# Design review: a minibinder for a Flavobacterium DUF2262 protein

This site asks a binder to deal with aromatic side chains and acidic loops at close quarters. The aromatics offer surface to cover, while the nearby carboxylates need water or a polar partner. The target is a DUF2262 domain-containing protein from Flavobacterium, possibly a single domain of it, and the binder has 71 residues.

Target sequence: MQKTAYLNPEEIQLVKLFNSKNKIVSIFYYYWINISNPDEHYSFIDVIEFVFDDNKSLFFKLNEDDSGIGITTEFEFEKYKKSLQTEFLQQIRLQKVEATTLEIWESALITAFQQITFIEEKGNYLNVMFCIEFKNQKIELHFHPVEGLVVSEYDEISE

Starting binder: MRKFKTRAIVIDSDGNESDAAVYDVNEETGTAWAILENEDGDFVEMEVDVDFVDGTYTIDADDLRDYRDVR

Backbone model:
Amino acid sequence: MQKTAYLNPEEIQLVKLFNSKNKIVSIFYYYWINISNPDEHYSFIDVIEFVFDDNKSLFFKLNEDDSGIGITTEFEFEKYKKSLQTEFLQQIRLQKVEATTLEIWESALITAFQQITFIEEKGNYLNVMFCIEFKNQKIELHFHPVEGLVVSEYDEISE
Amino acid sequence: MRKFKTRAIVIDSDGNESDAAVYDVNEETGTAWAILENEDGDFVEMEVDVDFVDGTYTIDADDLRDYRDVR
């Protein structure tokens, strides 16, 4: 199936709803980890969770066909973890890690959340890159077919 | 369900390495499906020959040129 994928209307509506919120208080990474080679694990971020100050979460999750990033409020970590273990004979692990205090997030999170923005292409929104905007900083979240969800600073003035 | 992916590298004749991933490894034929960057900078999926060298699946960049020419 050709993979120039766009966000669906439900995903767009979820982001618009969450863009009315004021502050992200916690961030979690969910690593997909292949441990079949004990000398070299292959891992990537499969899911990022943003927890807002009203205790509601927005999840960015790699699509199962590796075509891009989906957006949801319905992510069941233990159920997904168990399904991976069953499907792959215990060789794929899913590990939840708190990312809130990582350097890339720590400076951003002390300021107000402003919005999540997309790349528009002829009236559609791409599902491969998002910008998480804070008062003084922008964080880029993008899809990489090998590296998974990749987080980087977009703020041209940050040094 | 996502494929059972593992890390691989593409090595050219100069020894330069680039990152890839492989799935559906067939040890009897020495082949796998690879996710890798082509010469145009686009990621593609294609069937390739693989060697398992020092704990890492390795793909010869020259094999990728031959695949492109067949298309």

All structures and binding effects here are computed from predicted interfaces, not measured. Each trial makes replacements in the binder and is compared with the reference, the best design so far.

## 1. K3R/R7Y/A21V

Binder Lys3 grazes target Trp32 and Phe88. Arg7 pairs with target Glu40 and lies against Tyr42, while Ala21 touches target Val146.

The set is predicted to enhance affinity and becomes the reference. Arg3 forms a salt bridge with target Asp66, Tyr7 rests against target Glu40 and Tyr42, and Val21 reaches Tyr42 as well as Val146. The new charge pair and fuller cover of Tyr42 may outweigh the lost Glu40 salt bridge, though their shares are unknown.

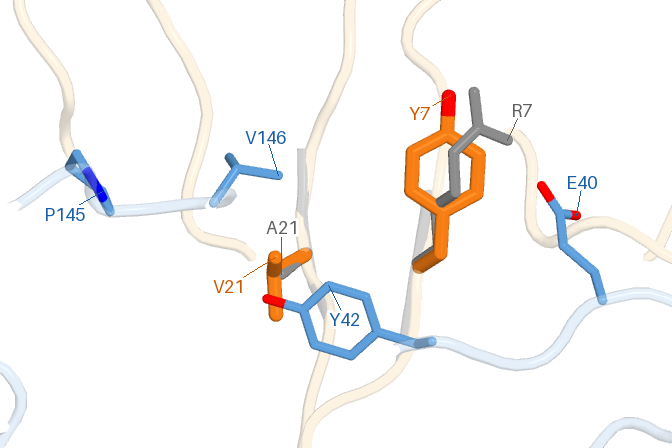
R7Y and A21V near target Glu40, Tyr42 and Val146, with old side chains gray, new ones orange and target residues blue. In every panel, a dashed line is a polar contact in that particular model; the text goes by what most predictions agree on, which may be fewer bonds.

## 2. R3S/K5N/A20P

Binder Arg3 and Lys5 both pair with target Asp66. Lys5 also lies along target Tyr42 and Phe44, its backbone hydrogen-bonded to Asn34. Ala20 brushes target Val146.

According to the model, binding decreases sharply, and the binder cannot be placed reliably. Short, neutral side chains probably leave Asp66 without a partner, and proline may disturb the binder's strand.

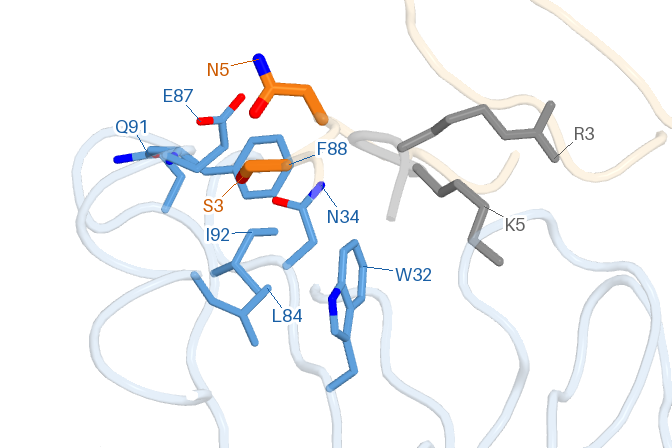
K5N and R3S, overlaid on the earlier pose, near target Trp32, Asn34 and Phe88.

## 3. F4S/Y7F/T56S

Binder Phe4 contacts target Asn34, Ser36, Phe88, Gln91 and Ile92. Tyr7 covers target Glu40 and Tyr42, and Thr56 hydrogen-bonds to Glu40.

The predicted grip is greatly loosened. Ser4 retains only target Phe88, Phe7 keeps its neighbours and adds target His41, and Ser56 switches to target Asn37. Serine may be too short to reach toward Gln91 from position 4, although the other replacements could contribute.

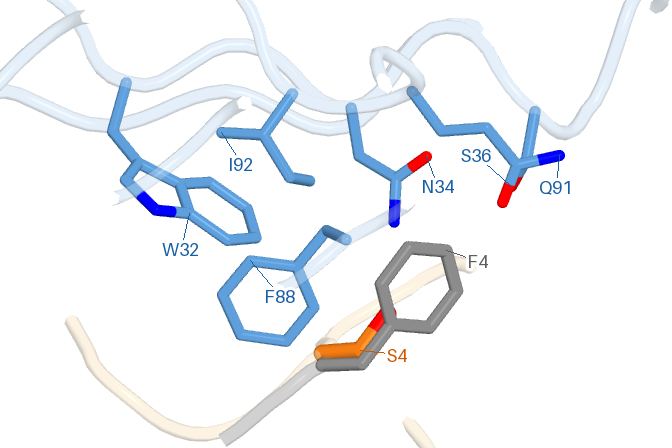
F4S beside target Asn34, Phe88, Gln91 and Ile92.

## 4. R3Y/K5N/T6L

Binder Arg3 and Lys5 supply positive charge to target Asp66, while Thr6 skims target Asn34 and Tyr42.

The computed change in binding is a large decrease, with no dependable pose. As in trial 2, removing both charges is a plausible cause, and a tyrosine ring cannot replace a salt bridge.

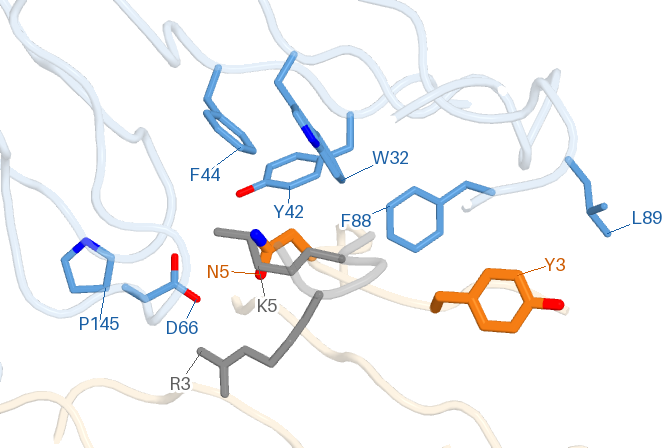
K5N and R3Y, overlaid on the earlier pose, near target Tyr42, Phe44 and Asp66.

## 5. F4K/Y67R/D69E

Binder Phe4 sits among target Asn34, Ser36, Phe88, Gln91 and Ile92. Tyr67 and Asp69 make no sustained target contact.

This counts as a predicted upgrade, and all three replacements enter the reference. Lys4 lies against target Phe88 and Gln91 and hydrogen-bonds to the latter, while Arg67 and Glu69 remain outside the interface. Binder Met1 leaves target Glu87 for Trp32 and Phe44, and Arg2 leaves Trp32. Lysine's long chain and polar tip may suit this patch and let the N-terminus settle differently, but indirect effects of the other replacements remain possible.

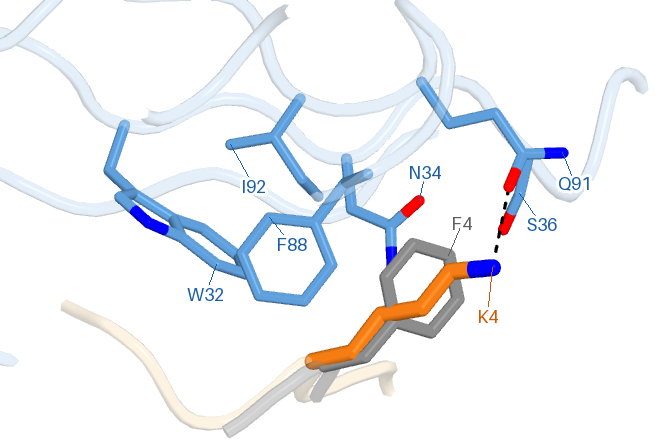
F4K beside target Asn34, Phe88, Gln91 and Ile92.

## 6. R3Y/Y7R/T31K

Binder Arg3 pairs with target Asp66 and touches Asp65, close to the like charge of target Lys3. Tyr7 covers target Glu40 and Tyr42; Thr31 has no steady partner.

The combination is predicted to reduce affinity strongly. Tyr3 only grazes the target, Arg7 regains the Glu40 salt bridge, and Lys31 finds no lasting contact. Binder Met1 loses its backbone hydrogen bonds to target Trp32 and Asp46. Pairing with Glu40 apparently cannot compensate for the disrupted N-terminus.

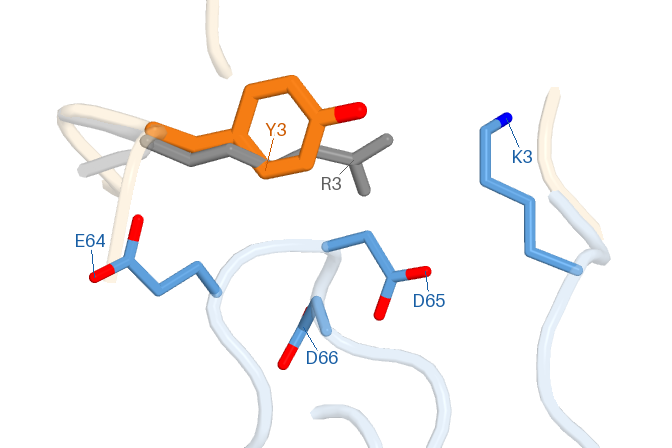
R3Y near target Lys3, Asp65 and Asp66.

## 7. R2Y/V21A/E45F

Binder Arg2 pairs with target Glu87, hydrogen-bonds to Ser83 and, through its backbone, Glu64, and lies against Leu84. Val21 covers target Tyr42 and Val146, and Glu45 pairs with target Lys3.

In the model, binding falls steeply and no trustworthy complex emerges. The aromatic replacements remove complementary charges and alanine offers less nonpolar surface, so any of them could be responsible.

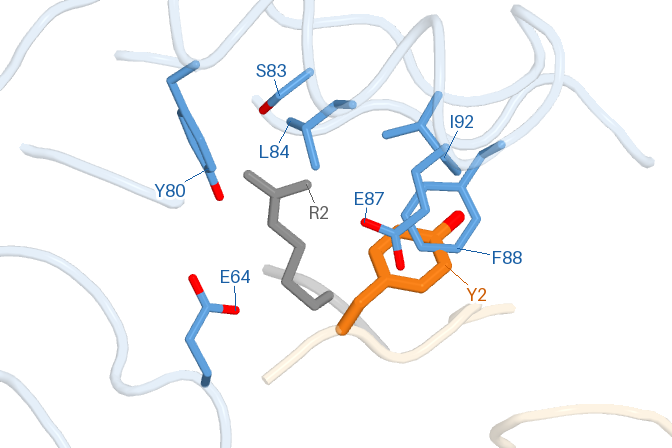
R2Y, overlaid on the earlier pose, near target Glu64, Ser83, Leu84 and Glu87.

## 8. T6S/L36F/E69D

Binder Thr6 lightly touches target Asn34 and Tyr42. Leu36 and Glu69 have no persistent target contacts.

The modelled hold becomes much looser. Ser6 gains a hydrogen bond to target Asn34, and Phe36 and Asp69 stay off the interface. Binder Met1, however, moves from target Trp32 and Phe44 to Glu87 and Phe88. That shift may account for the loss, but the contacts do not reveal its cause.

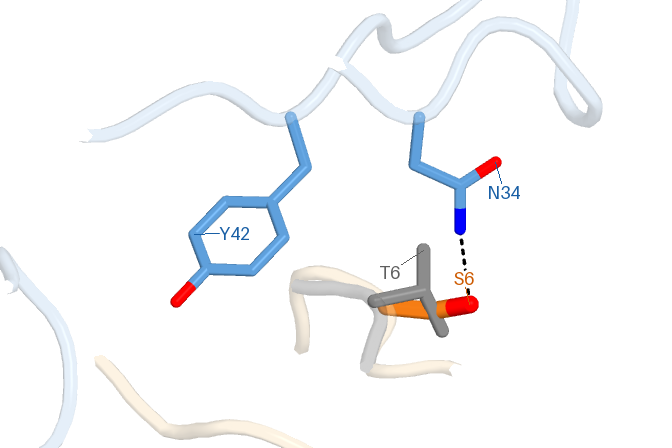
T6S beside target Asn34 and Tyr42.

## 9. K4F/K5E/E45Y

Binder Lys4 contacts target Phe88 and Gln91, Lys5 pairs with target Asp66, and Glu45 pairs with target Lys3.

The predicted effect is a large drop in binding, and the placement is uncertain. Phe4 was compatible with earlier poses, so suspicion falls more on Glu5, which would repel target Asp66, and on the lost charge at position 45.

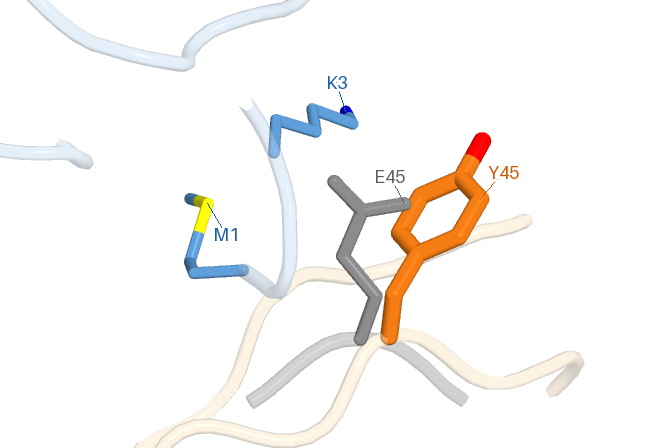
E45Y, overlaid on the earlier pose, near target Met1 and Lys3.

## 10. R2E/T6S/E45R

Binder Arg2 and Glu45 form salt bridges with target Glu87 and Lys3, respectively. Thr6 sits at the fringe of target Asn34 and Tyr42.

The result is a major predicted downgrade, without a credible pose. Both charge reversals would turn attraction into repulsion, a likely explanation even though Ser6 may also contribute.

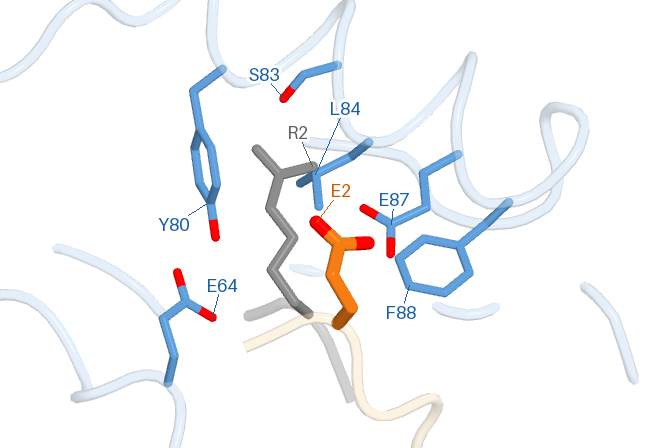
R2E, overlaid on the earlier pose, near target Glu64, Ser83 and Glu87.

## 11. M1K/R2W/R3H

Binder Met1 rests against target Trp32, Phe44 and Glu64, with backbone hydrogen bonds to Trp32, Asp46 and Tyr80. Arg2 and Arg3 pair with target Glu87 and Asp66.

These replacements are computed to be strongly affinity-reducing. Lys1 just brushes target Glu64, Trp2 lies against target Glu64, Tyr80 and Phe88, and His3 grazes target Trp32 and Phe88. The added aromatic contact seems a poor exchange for the salt bridges and the methionine anchor.

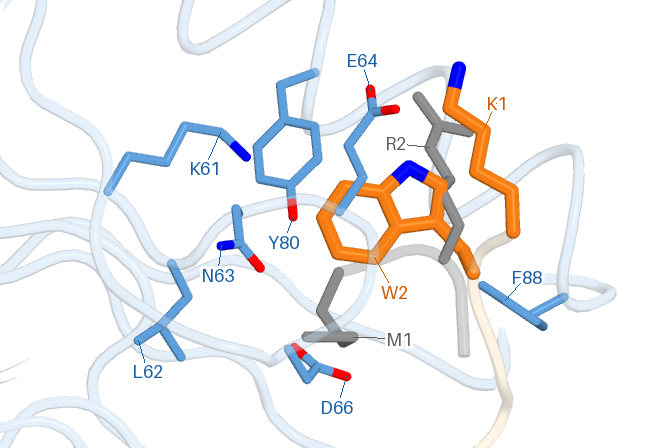
R2W and M1K near target Glu64, Asp66, Tyr80 and Phe88.

## 12. K5R/D19P/F43Y

Binder Lys5 spans target Asn34, Tyr42, Phe44 and Asp66. Asp19 touches target Val146, and Phe43 covers target His144, Pro145 and Val146.

The model indicates a large decrease in binding. Arg5 keeps the Asp66 salt bridge and adds hydrogen bonds to target Tyr42 and the Pro145 backbone, but loses Phe44. Tyr43 preserves its contacts, while Pro19 hardly reaches Val146. Binder Arg2 loses target Leu84 and its backbone bond to Glu64. Proline strain or arginine's broader tip may shift the fit, although the contacts explain the size of the loss poorly.

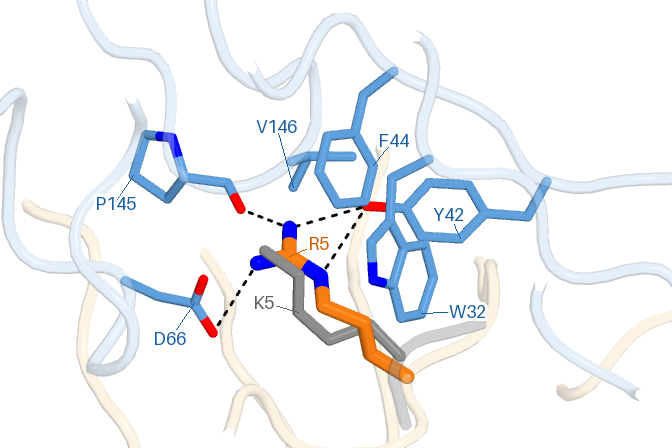
K5R among target Tyr42, Phe44, Asp66 and Pro145.

## 13. K4I/T6I/Y7R

Binder Lys4 hydrogen-bonds to target Gln91, Thr6 skims target Asn34 and Tyr42, and Tyr7 covers target Glu40 and Tyr42.

The computed grip slackens greatly, leaving no reliable pose. Isoleucine's side chain cannot supply the Gln91 hydrogen bond, and branched bulk at positions 4 and 6 may hinder the N-terminal fit. Arg7's role is unresolved.

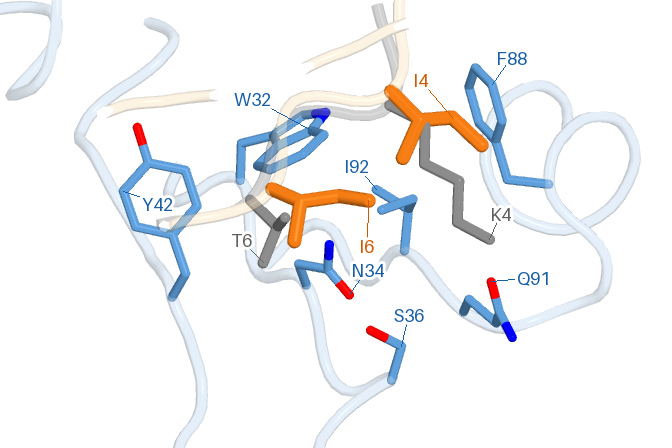
K4I and T6I near target Asn34, Tyr42, Phe88 and Gln91.

## 14. M1F/R2Q/F52L

Binder Met1 nestles against target Trp32 and Phe44, Arg2 pairs with target Glu87, and Phe52 touches target Asn37.

Predicted binding shows a steep decline, and the binder's position is unsettled. A rigid ring may not fit where flexible methionine does, and glutamine lacks the charge to pair with Glu87.

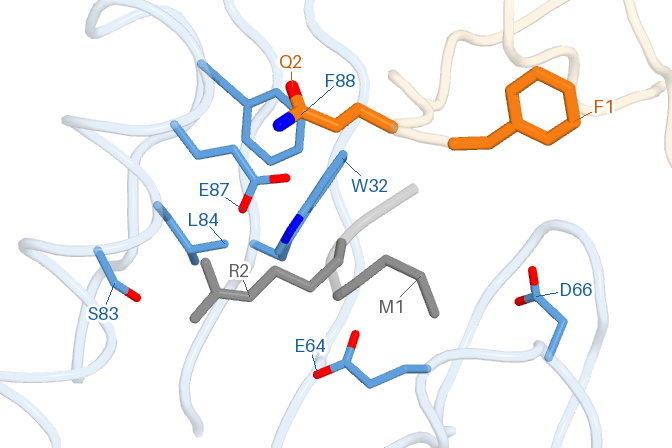
M1F and R2Q, overlaid on the earlier pose, near target Trp32, Glu64 and Glu87.

## 15. K4T/Y7I/G55A

Binder Lys4 reaches target Phe88 and Gln91, Tyr7 lies over target Glu40 and Tyr42, and the Gly55 backbone hydrogen-bonds to target Asn37.

This amounts to a severe modelled downgrade, with no convincing complex. Threonine may share serine's short reach at position 4. Isoleucine also removes the flat ring at position 7, and alanine could strain the glycine loop.

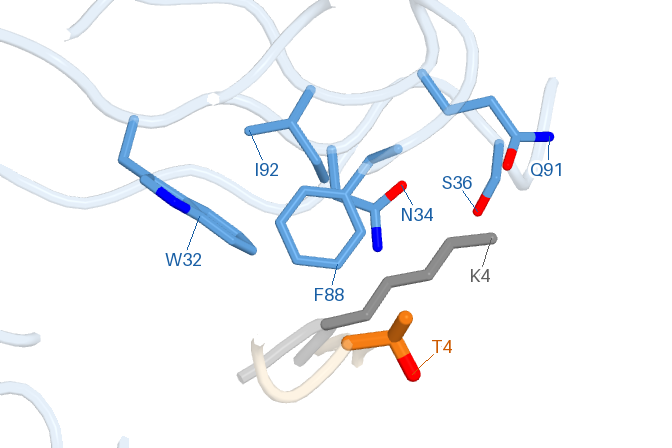
K4T, overlaid on the earlier pose, near target Phe88, Gln91 and Ile92.

## 16. T6S/Y7R/F52L

Binder Thr6 grazes target Asn34 and Tyr42, Tyr7 covers target Glu40 and Tyr42, and Phe52 meets target Asn37.

The set is expected to lower affinity greatly. Ser6 hydrogen-bonds to Asn34 and Arg7 pairs with Glu40, but Leu52 loses steady contact. Binder Met1 again leaves target Trp32 and Phe44. Trial 8 shares both this shift and T6S, suggesting that Thr6 helps position the N-terminus.

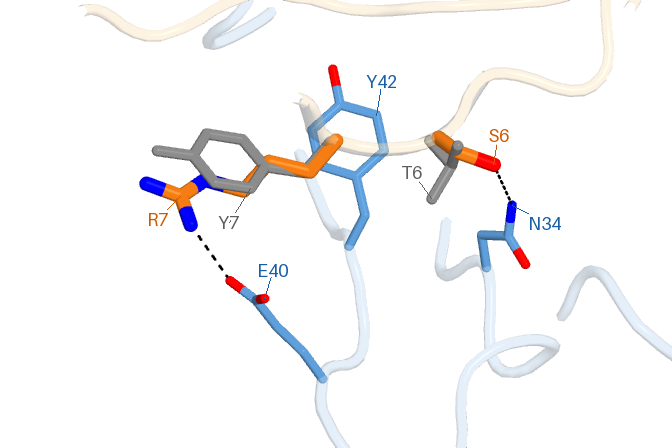
Y7R and T6S beside target Asn34, Glu40 and Tyr42.

## 17. M1I/K4D/A20N

Binder Met1 lies against target Trp32 and Phe44, Lys4 bonds to target Gln91, and Ala20 brushes target Val146.

By the model's account, binding weakens drastically and no pose is dependable. Branched isoleucine may fit the methionine site badly, while aspartate shortens position 4 and brings negative charge toward an acidic surface.

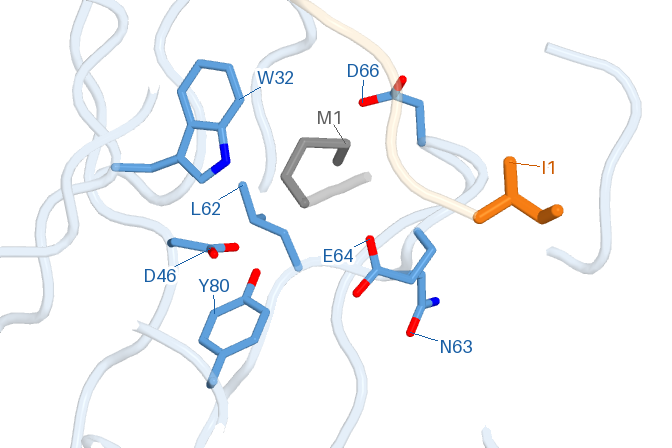
M1I, overlaid on the earlier pose, near target Trp32, Asp46 and Tyr80.

## 18. M1I/R3G/F43Q

Binder Met1 contacts target Trp32 and Phe44, Arg3 pairs with target Asp66, and Phe43 covers target His144, Pro145 and Val146.

The predicted hold is far weaker, and the binder cannot be located with confidence. Reshaping position 1, removing a charge and giving up an aromatic cover could each contribute.

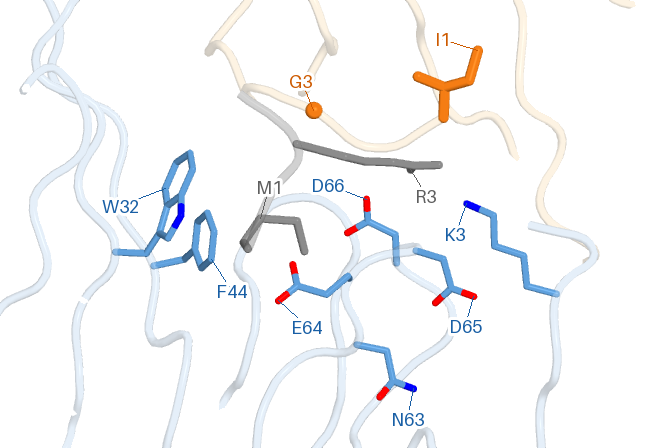
M1I and R3G, overlaid on the earlier pose, near target Trp32, Phe44 and Asp66.

## What the target wants

The best design comes from trial 5 and carries K3R/F4K/R7Y/A21V/Y67R/D69E. Its interface is confidently modelled, and its predicted binding is far better than the start's.

Final binder: MRRKKTYAIVIDSDGNESDAVVYDVNEETGTAWAILENEDGDFVEMEVDVDFVDGTYTIDADDLRDRREVR

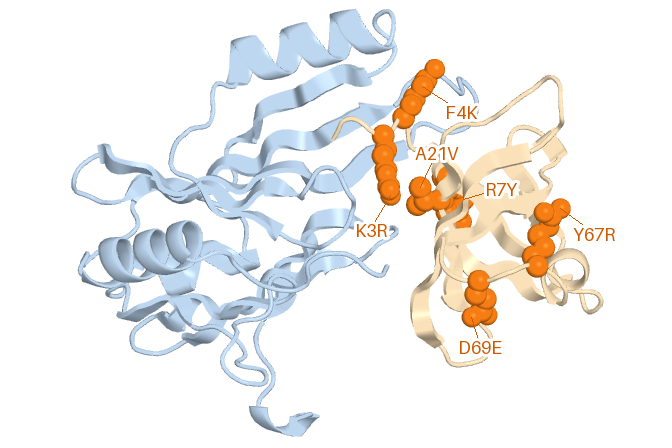
The final complex, with the target pale blue, the binder pale orange and side chains that differ from the start as orange spheres.

No replacement is tested alone, so individual preferences remain inferences. The predictions favor a binder N-terminus that begins with flexible Met1 against target Trp32 and Phe44 and continues with long, basic side chains. Arg2 serves target Glu87, Arg3 and Lys5 serve target Asp66, and Lys4 combines contact with target Phe88 and a hydrogen bond to Gln91.

Beyond that segment, they favor nonpolar cover from binder Tyr7 and Val21 around target Tyr42, and from Phe43 over target His144, Pro145 and Val146. Binder Glu45 complements target Lys3, while Phe52, Gly55 and Thr56 hold the target loop bearing Asn37 and Glu40.

The predictions argue against neutralizing or reversing the paired charges, placing short or branched residues at position 4, and putting proline in the strand beside target Val146. Binder Met1 and Thr6 are best left in place, since variants that gain a local hydrogen bond or salt bridge still fare poorly when the N-terminus slips.